The target is a DUF6916 domain-containing protein from Nitrospirillum amazonense.

Target sequence: MLGELKAEHFLPLIDQDFTVTYPDYQETLKLYEIEHGKKSVAPGRFRDPFSLFFNGSDPERVLNQQIHPVTHPTLGTLEIFLVPLGRNENGTFYYQAVFS

Starting nanobody, numbered sequentially along the chain: DVQLVESGGGVVQPGGSLRLSCVASGYTGSFRGMGWYRQAPGKEREKVAHILSSGVTFYADSAKGRFTISRDESKNTVYLQMNSLRPEDTAAYYCRAAPESSGSVYWGQGTLVTVSS

Here is the predicted structure of the unmutated complex.
Amino acid sequence: MLGELKAEHFLPLIDQDFTVTYPDYQETLKLYEIEHGKKSVAPGRFRDPFSLFFNGSDPERVLNQQIHPVTHPTLGTLEIFLVPLGRNENGTFYYQAVFS
Amino acid sequence: DVQLVESGGGVVQPGGSLRLSCVASGYTGSFRGMGWYRQAPGKEREKVAHILSSGVTFYADSAKGRFTISRDESKNTVYLQMNSLRPEDTAAYYCRAAPESSGSVYWGQGTLVTVSS
């Protein structure tokens, strides 16, 4: 399922909210940008690598660098490896998810 | 501070064309992507088009085939060429940009497009 997703599946979802939910914690991630990596070397066979960039909403708690259950109404729940990149000026954190 | 300034809005008859521009200033780096949103009176702001640093584009269904988003290669400028304009395209159009160096997202003040006879 994750291997079938392409950057174009997420383009319409820029600036939309995704949710990471655990029994005792919930974070809202806003997809704020996408970046393509290198273009595919094989026509029509493999997806181009791409990254998703998310802004969190909680300035008190960073999501660990690990796989998280990330939910969107259109895509359902995806198991996404999130890498915290830093803290925004408003104190929230921003993250990268690489799809290769 | 980063500032996005839109221009090119105006009043045009149905079937006409307008070209919107958005120039970013106050930022010395690059943007990962840039895009256009619009908000008609009494409606929610909606995505119109987006262009990634790679040149890959997205268009809302309402814009496909009529609008073209593009970027100035050497500057932090994004354009929206709007052809075959319809009265339902009447809205304030907002530029949006996200820098490469942070999670910041910047919005312009908007430029008004009115399509009426």

All structures and binding changes described here are computational predictions, not experimental observations.

The first candidate carries R32W/S53N. Binder R32, in CDR1, packs against target E33 and F53 and forms a salt bridge with E35, while binder S53, in CDR2, only grazes E35. Predicted binding is greatly reduced, and the starting design remains the parent. No reliable complex is obtained. Replacing a flexible cation with a rigid, neutral ring beside acidic residues is a plausible cause, although S53N may contribute.

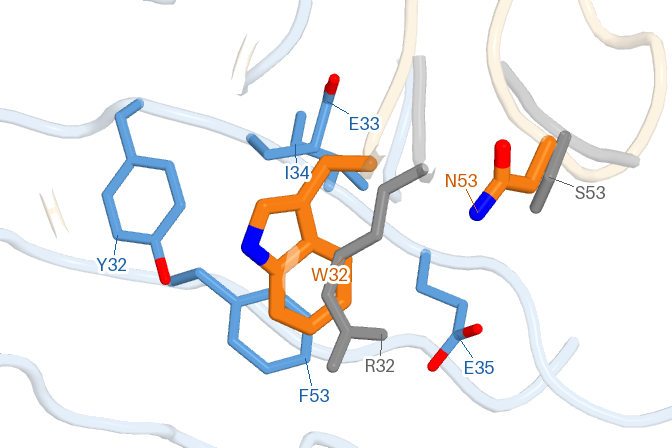
R32W/S53N overlaid on the parent's pose near target E33, E35 and F53, with old side chains in gray, new ones in orange and target residues in blue. Here and below, any dashes link polar atoms that lie close in one sampled model; the text follows the consensus of the predictions, so the two can differ.

The next candidate is F58Y/G103P. In CDR2, F58 rests on L11 and P12 of a target helix, and in CDR3 the backbone of G103 hydrogen-bonds to target N55 and N88. Predicted binding is improved, and both edits are carried forward in a new parent. Y58 keeps the helix contacts. P103 retains the backbone bond to N55 and packs against target Y32, N88 and Y94, while the bond to N88 and a backbone bond from binder S101 to Y94 are lost. Proline may add nonpolar contact and stiffen the loop, but neither edit is tested alone.

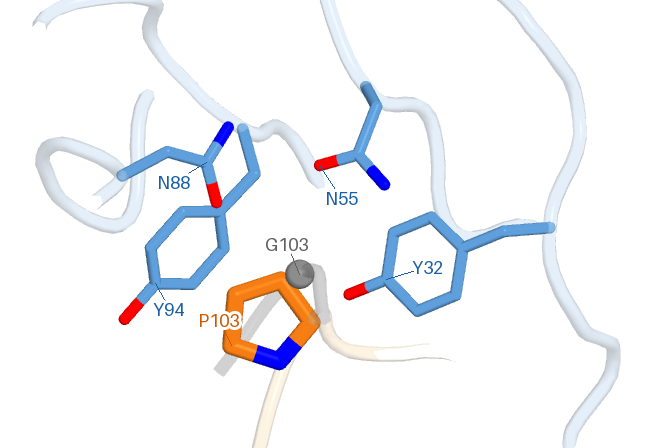
G103P with target Y32, N55, N88 and Y94.

S102G removes a CDR3 side chain from a residue that only brushes target Y32. The edit is predicted to be neutral and is not kept. The glycine backbone hydrogen-bonds to Y32, and binder E100 no longer lies close to the like-charged target E35, but P103 loses its packing on Y32. These gains and losses may cancel.

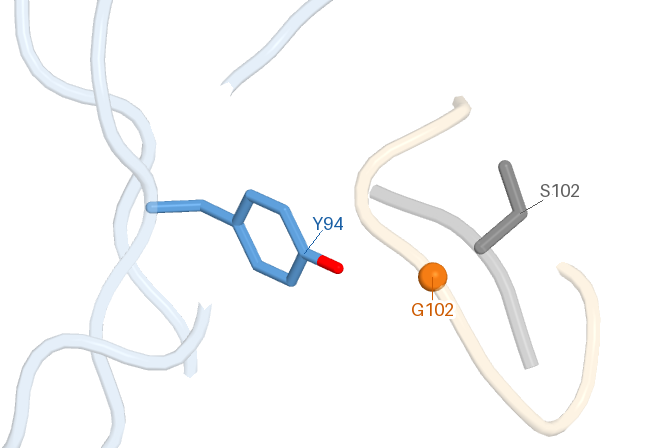
S102G with target Y94.

In the parent, S54 of CDR2 lies against target H36. R96 of CDR3 packs on target D15, forms salt bridges with D15 and E33, and hydrogen-bonds to the backbone of Y32. Changing both, as S54F/R96V, is expected to reduce affinity sharply. The candidate has no dependable pose. Valine can neither reach nor neutralize the carboxylates, which offers a likely explanation, though the added bulk at position 54 could also matter.

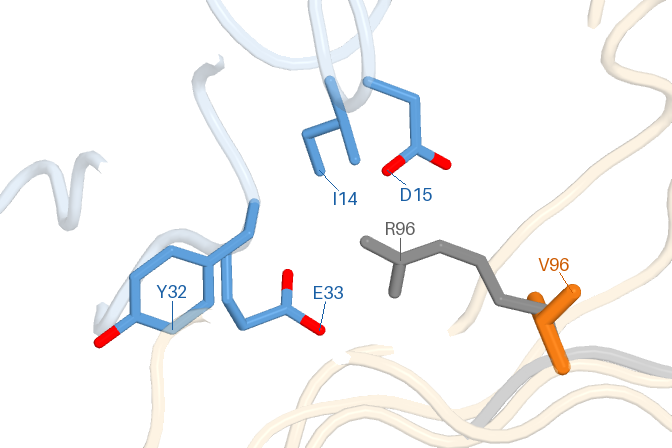
R96V overlaid on the parent's pose, with target I14, D15, Y32 and E33.

R32F alters only the CDR1 arginine, which in this parent lies along target E33, I34, E35 and F53 and pairs with the charge of E35. The candidate is predicted to bind much worse, and no trustworthy complex emerges. An aromatic ring might seem a good partner for target F53, but it apparently cannot substitute for a long, flexible, positive side chain on this acidic stretch.

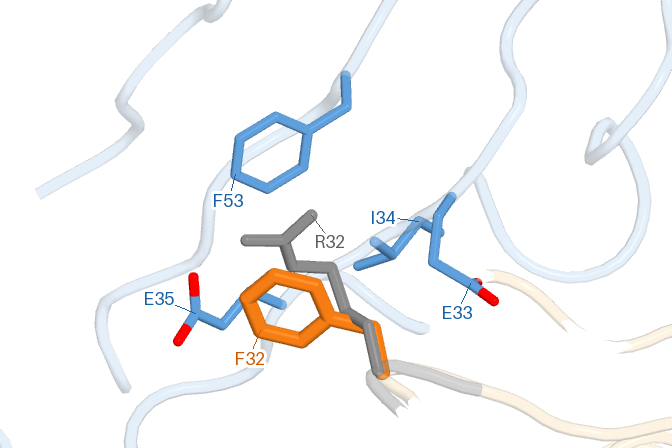
R32F overlaid on the parent's pose, with target E33, I34, E35 and F53.

R32P/P103S changes that same arginine together with the CDR3 proline that packs on target Y32, N88 and Y94. The pair is predicted to be strongly deleterious. With no reliable pose, the reason can only be inferred: proline at 32 lacks arginine's reach and charge and constrains CDR1, while serine at 103 gives up the ring that meets the tyrosines.

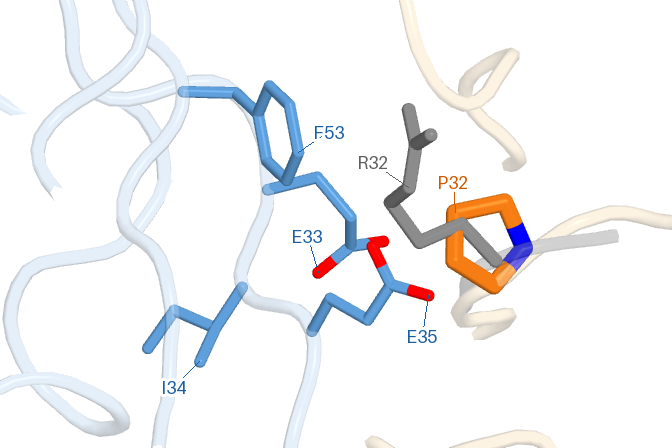
R32P overlaid on the parent's pose, with target E33, I34, E35 and F53.

T57I/Y58L edits neighboring CDR2 residues. T57 makes only marginal contact with target L11, whereas Y58 packs on L11 and P12. Predicted binding is markedly reduced, and the binder cannot be placed with confidence. A flat aromatic ring may cover this helix surface better than branched leucine does, but an effect of T57I cannot be excluded.

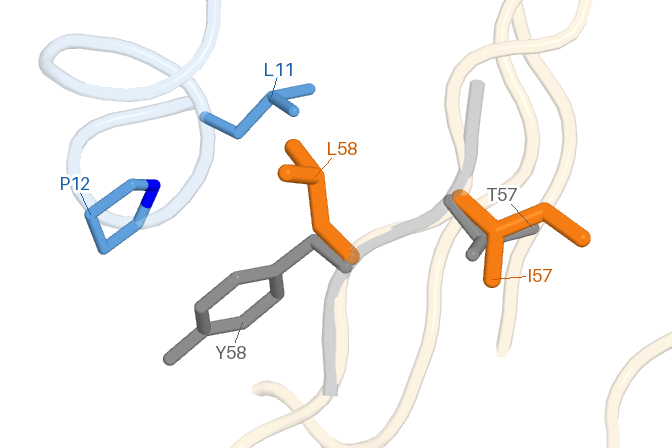
T57I/Y58L overlaid on the parent's pose, with target L11 and P12.

P103V substitutes another small nonpolar residue for the proline that contacts target Y32, N88 and Y94 and bonds through its backbone to N55. This edit is expected to reduce affinity substantially. Valine keeps only the packing on Y94. Since glycine serves here in the starting design, the position probably depends on a backbone shape that glycine and proline accommodate and β-branched valine does not.

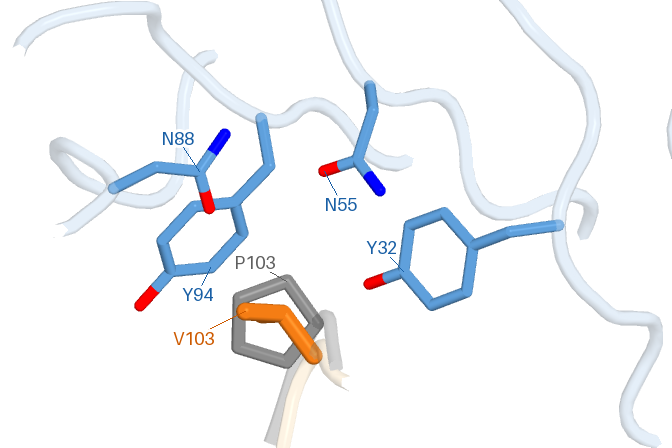
P103V with target Y32, N55, N88 and Y94.

R96G/P103H replaces both the arginine that bridges target D15 and E33 and the proline beside target Y32 and Y94. The candidate is predicted to bind far worse than the parent. It yields no credible pose. Loss of the positive charge and disruption of the CDR3 loop are both reasonable explanations, and this pair cannot distinguish them.

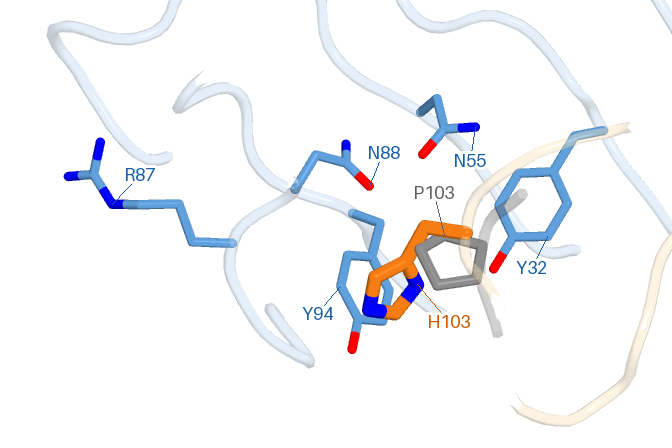
P103H overlaid on the parent's pose, with target Y32, N55, R87, N88 and Y94.

T57Y/P103Q enlarges the threonine at the edge of target L11 and exchanges the proline that sits against target Y32, N88 and Y94. Predicted binding is greatly reduced. The binder shifts to a different pose, in which Y57 has no consistent partner and Q103 packs on target L63 and forms a backbone hydrogen bond with target R61. These contacts probably reflect loss of the original fit more than a useful alternative.

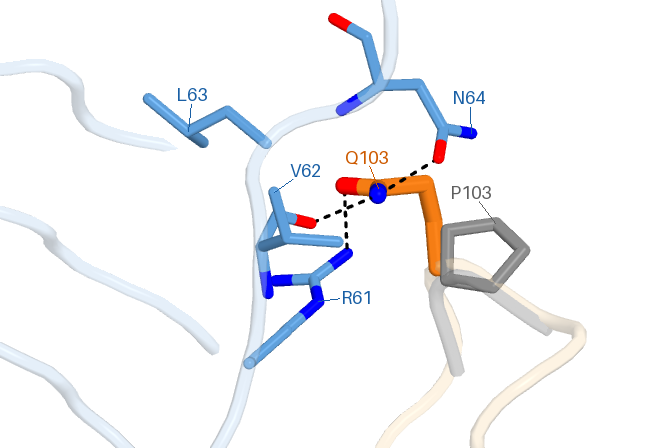
P103Q in the candidate's pose with the parent binder overlaid, near target R61, V62, L63 and N64.

S54A/R96Y trims the serine next to target H36 and puts an aromatic residue in place of the arginine paired with target D15 and E33. The combination is predicted to be highly deleterious, with no well-defined complex. Tyrosine can donate a hydrogen bond but supplies no positive charge. R96Y is therefore the likelier cause, although the milder S54A is not tested separately.

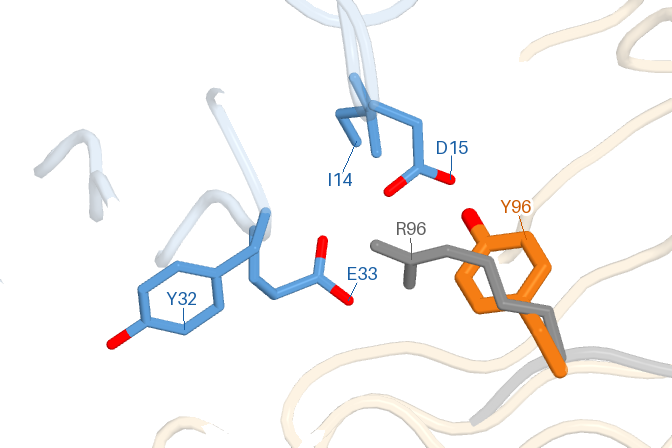
R96Y overlaid on the parent's pose, with target I14, D15, Y32 and E33.

L52 of CDR2 packs against the nonpolar target residues L11 and I34. L52W/R96V enlarges it and also removes the arginine that engages target D15 and E33. A large drop in affinity is expected, and no pose is reliable. Tryptophan may crowd the space that leucine fills, but R96V could account for the result by itself, so little is learned about position 52.

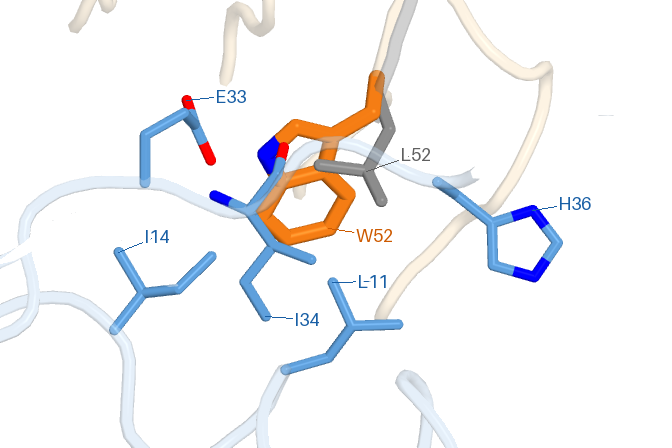
L52W overlaid on the parent's pose, with target L11, I14, E33, I34 and H36.

V56L lengthens a CDR2 side chain whose only packing partner is target H36. The edit is expected to enhance affinity, and this candidate becomes the parent. Leucine keeps the H36 contact and also reaches E8 and L11 on the target helix, while binder S54 gains a hydrogen bond to H36. The extra carbon probably lets the side chain span the gap between the helix and the strand carrying H36.

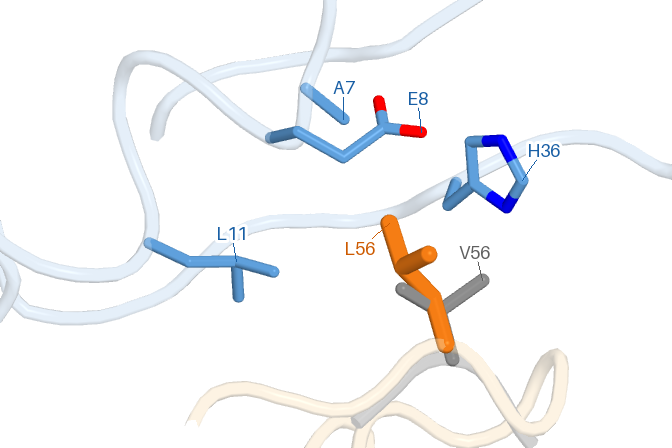
V56L with target A7, E8, L11 and H36.

G33K/Y58N adds a side chain to a CDR1 glycine whose backbone hydrogen-bonds to target E33, and replaces the tyrosine covering target L11 and P12. Predicted binding is severely reduced. No convincing complex forms in the model. Although lysine complements the charge of E33, there may be no room for it, and the small, polar asparagine seems a poor match for the nonpolar helix surface.

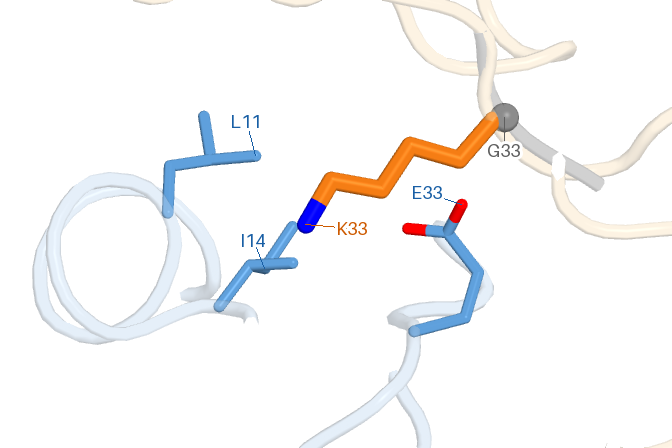
G33K overlaid on the parent's pose, with target L11, I14 and E33.

L56S puts a small polar residue where leucine packs on target E8, L11 and H36. The candidate is predicted to bind worse, and leucine is retained. Serine hydrogen-bonds to H36 but loses the packing. Together with the result for valine, this suggests that nonpolar reach is worth more here than a hydrogen bond.

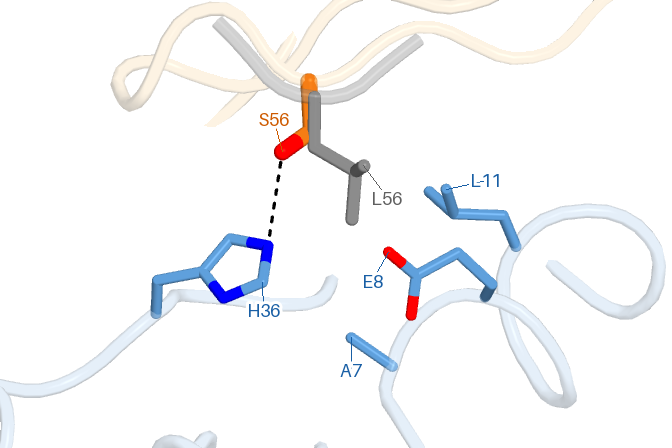
L56S with target A7, E8, L11 and H36.

G33S adds just a small side chain to the glycine whose backbone bonds to target E33. The edit is predicted to be strongly deleterious, leaving the binder without a reliable pose. This position seems to need either the close approach or the backbone freedom that glycine allows, which would also fit the result for the lysine-containing candidate.

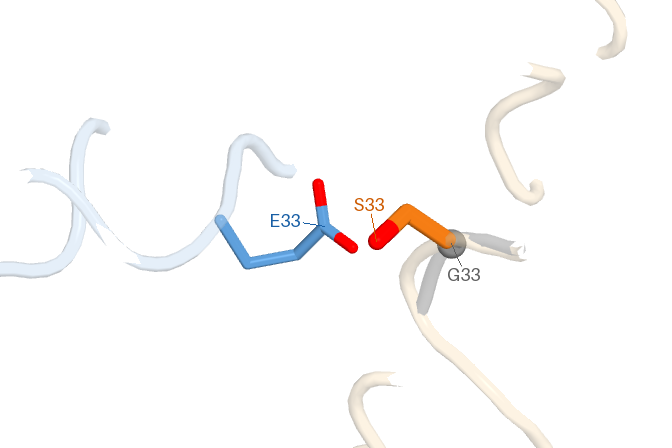
G33S overlaid on the parent's pose, with target E33.

S54G removes the serine side chain that now both packs on target H36 and hydrogen-bonds to it. Predicted binding is essentially unchanged, and the parent stands. Glycine makes no lasting target contact, and the salt bridge from binder R32 to target E35 also disappears. The contacts do not explain why these losses cost so little. They suggest that S54 is dispensable and that R32 contributes more than its salt bridge alone.

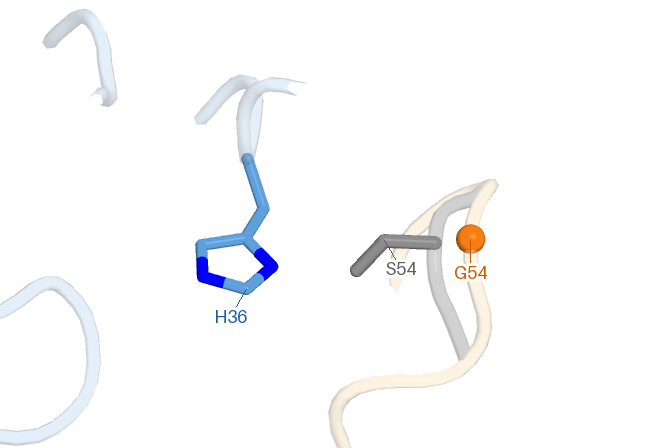
S54G with target H36.

R96G, on its own, removes the side chain that pairs with target D15 and E33 from the residue that also bonds to the backbone of target Y32. The candidate is predicted to bind much worse and has no dependable pose. This isolates the importance of R96 and agrees with every paired edit at the position. The arginine probably anchors the interface by offsetting neighboring negative charges.

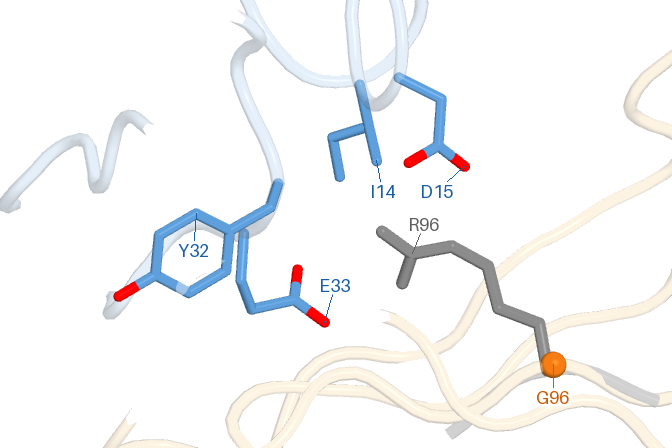
R96G overlaid on the parent's pose, with target I14, D15, Y32 and E33.

The best design overall carries V56L/F58Y/G103P. It is predicted to bind better than the starting nanobody, and its interface is modelled with confidence.

Final sequence: DVQLVESGGGVVQPGGSLRLSCVASGYTGSFRGMGWYRQAPGKEREKVAHILSSGLTYYADSAKGRFTISRDESKNTVYLQMNSLRPEDTAAYYCRAAPESSPSVYWGQGTLVTVSS

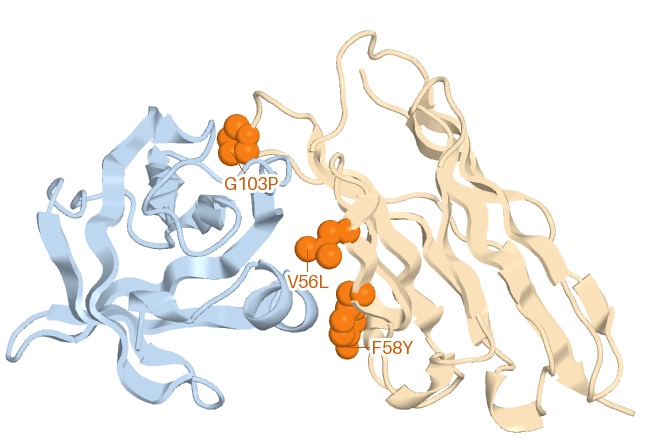
The final complex, with the target in pale blue, the binder in pale orange and side chains that differ from the start as orange spheres.

For this target, the predictions favor arginines facing the acidic surface: binder R96 between target D15 and E33, and binder R32 along target E33 to E35 and F53. Binder position 33 is best left as glycine, with its backbone bonded to target E33. Binder Y37, K47 and H50 add hydrogen bonds to target D15, the I14 backbone and E33, respectively, but are untested.

Against the target helix and H36, the predictions favor nonpolar packing, with leucine at binder position 56 preferred to valine or serine. L52 and an aromatic residue at 58 complete this patch, though the evidence for them comes only from contacts and paired edits. Near target Y32, N88 and Y94, binder position 103 accommodates glycine or proline, with proline in the best design. Binder positions 54 and 102 each accept glycine without predicted gain. The edits to avoid are those that remove either arginine, add a side chain at 33, shorten L56 or replace P103 with valine and, less certainly, with other residues.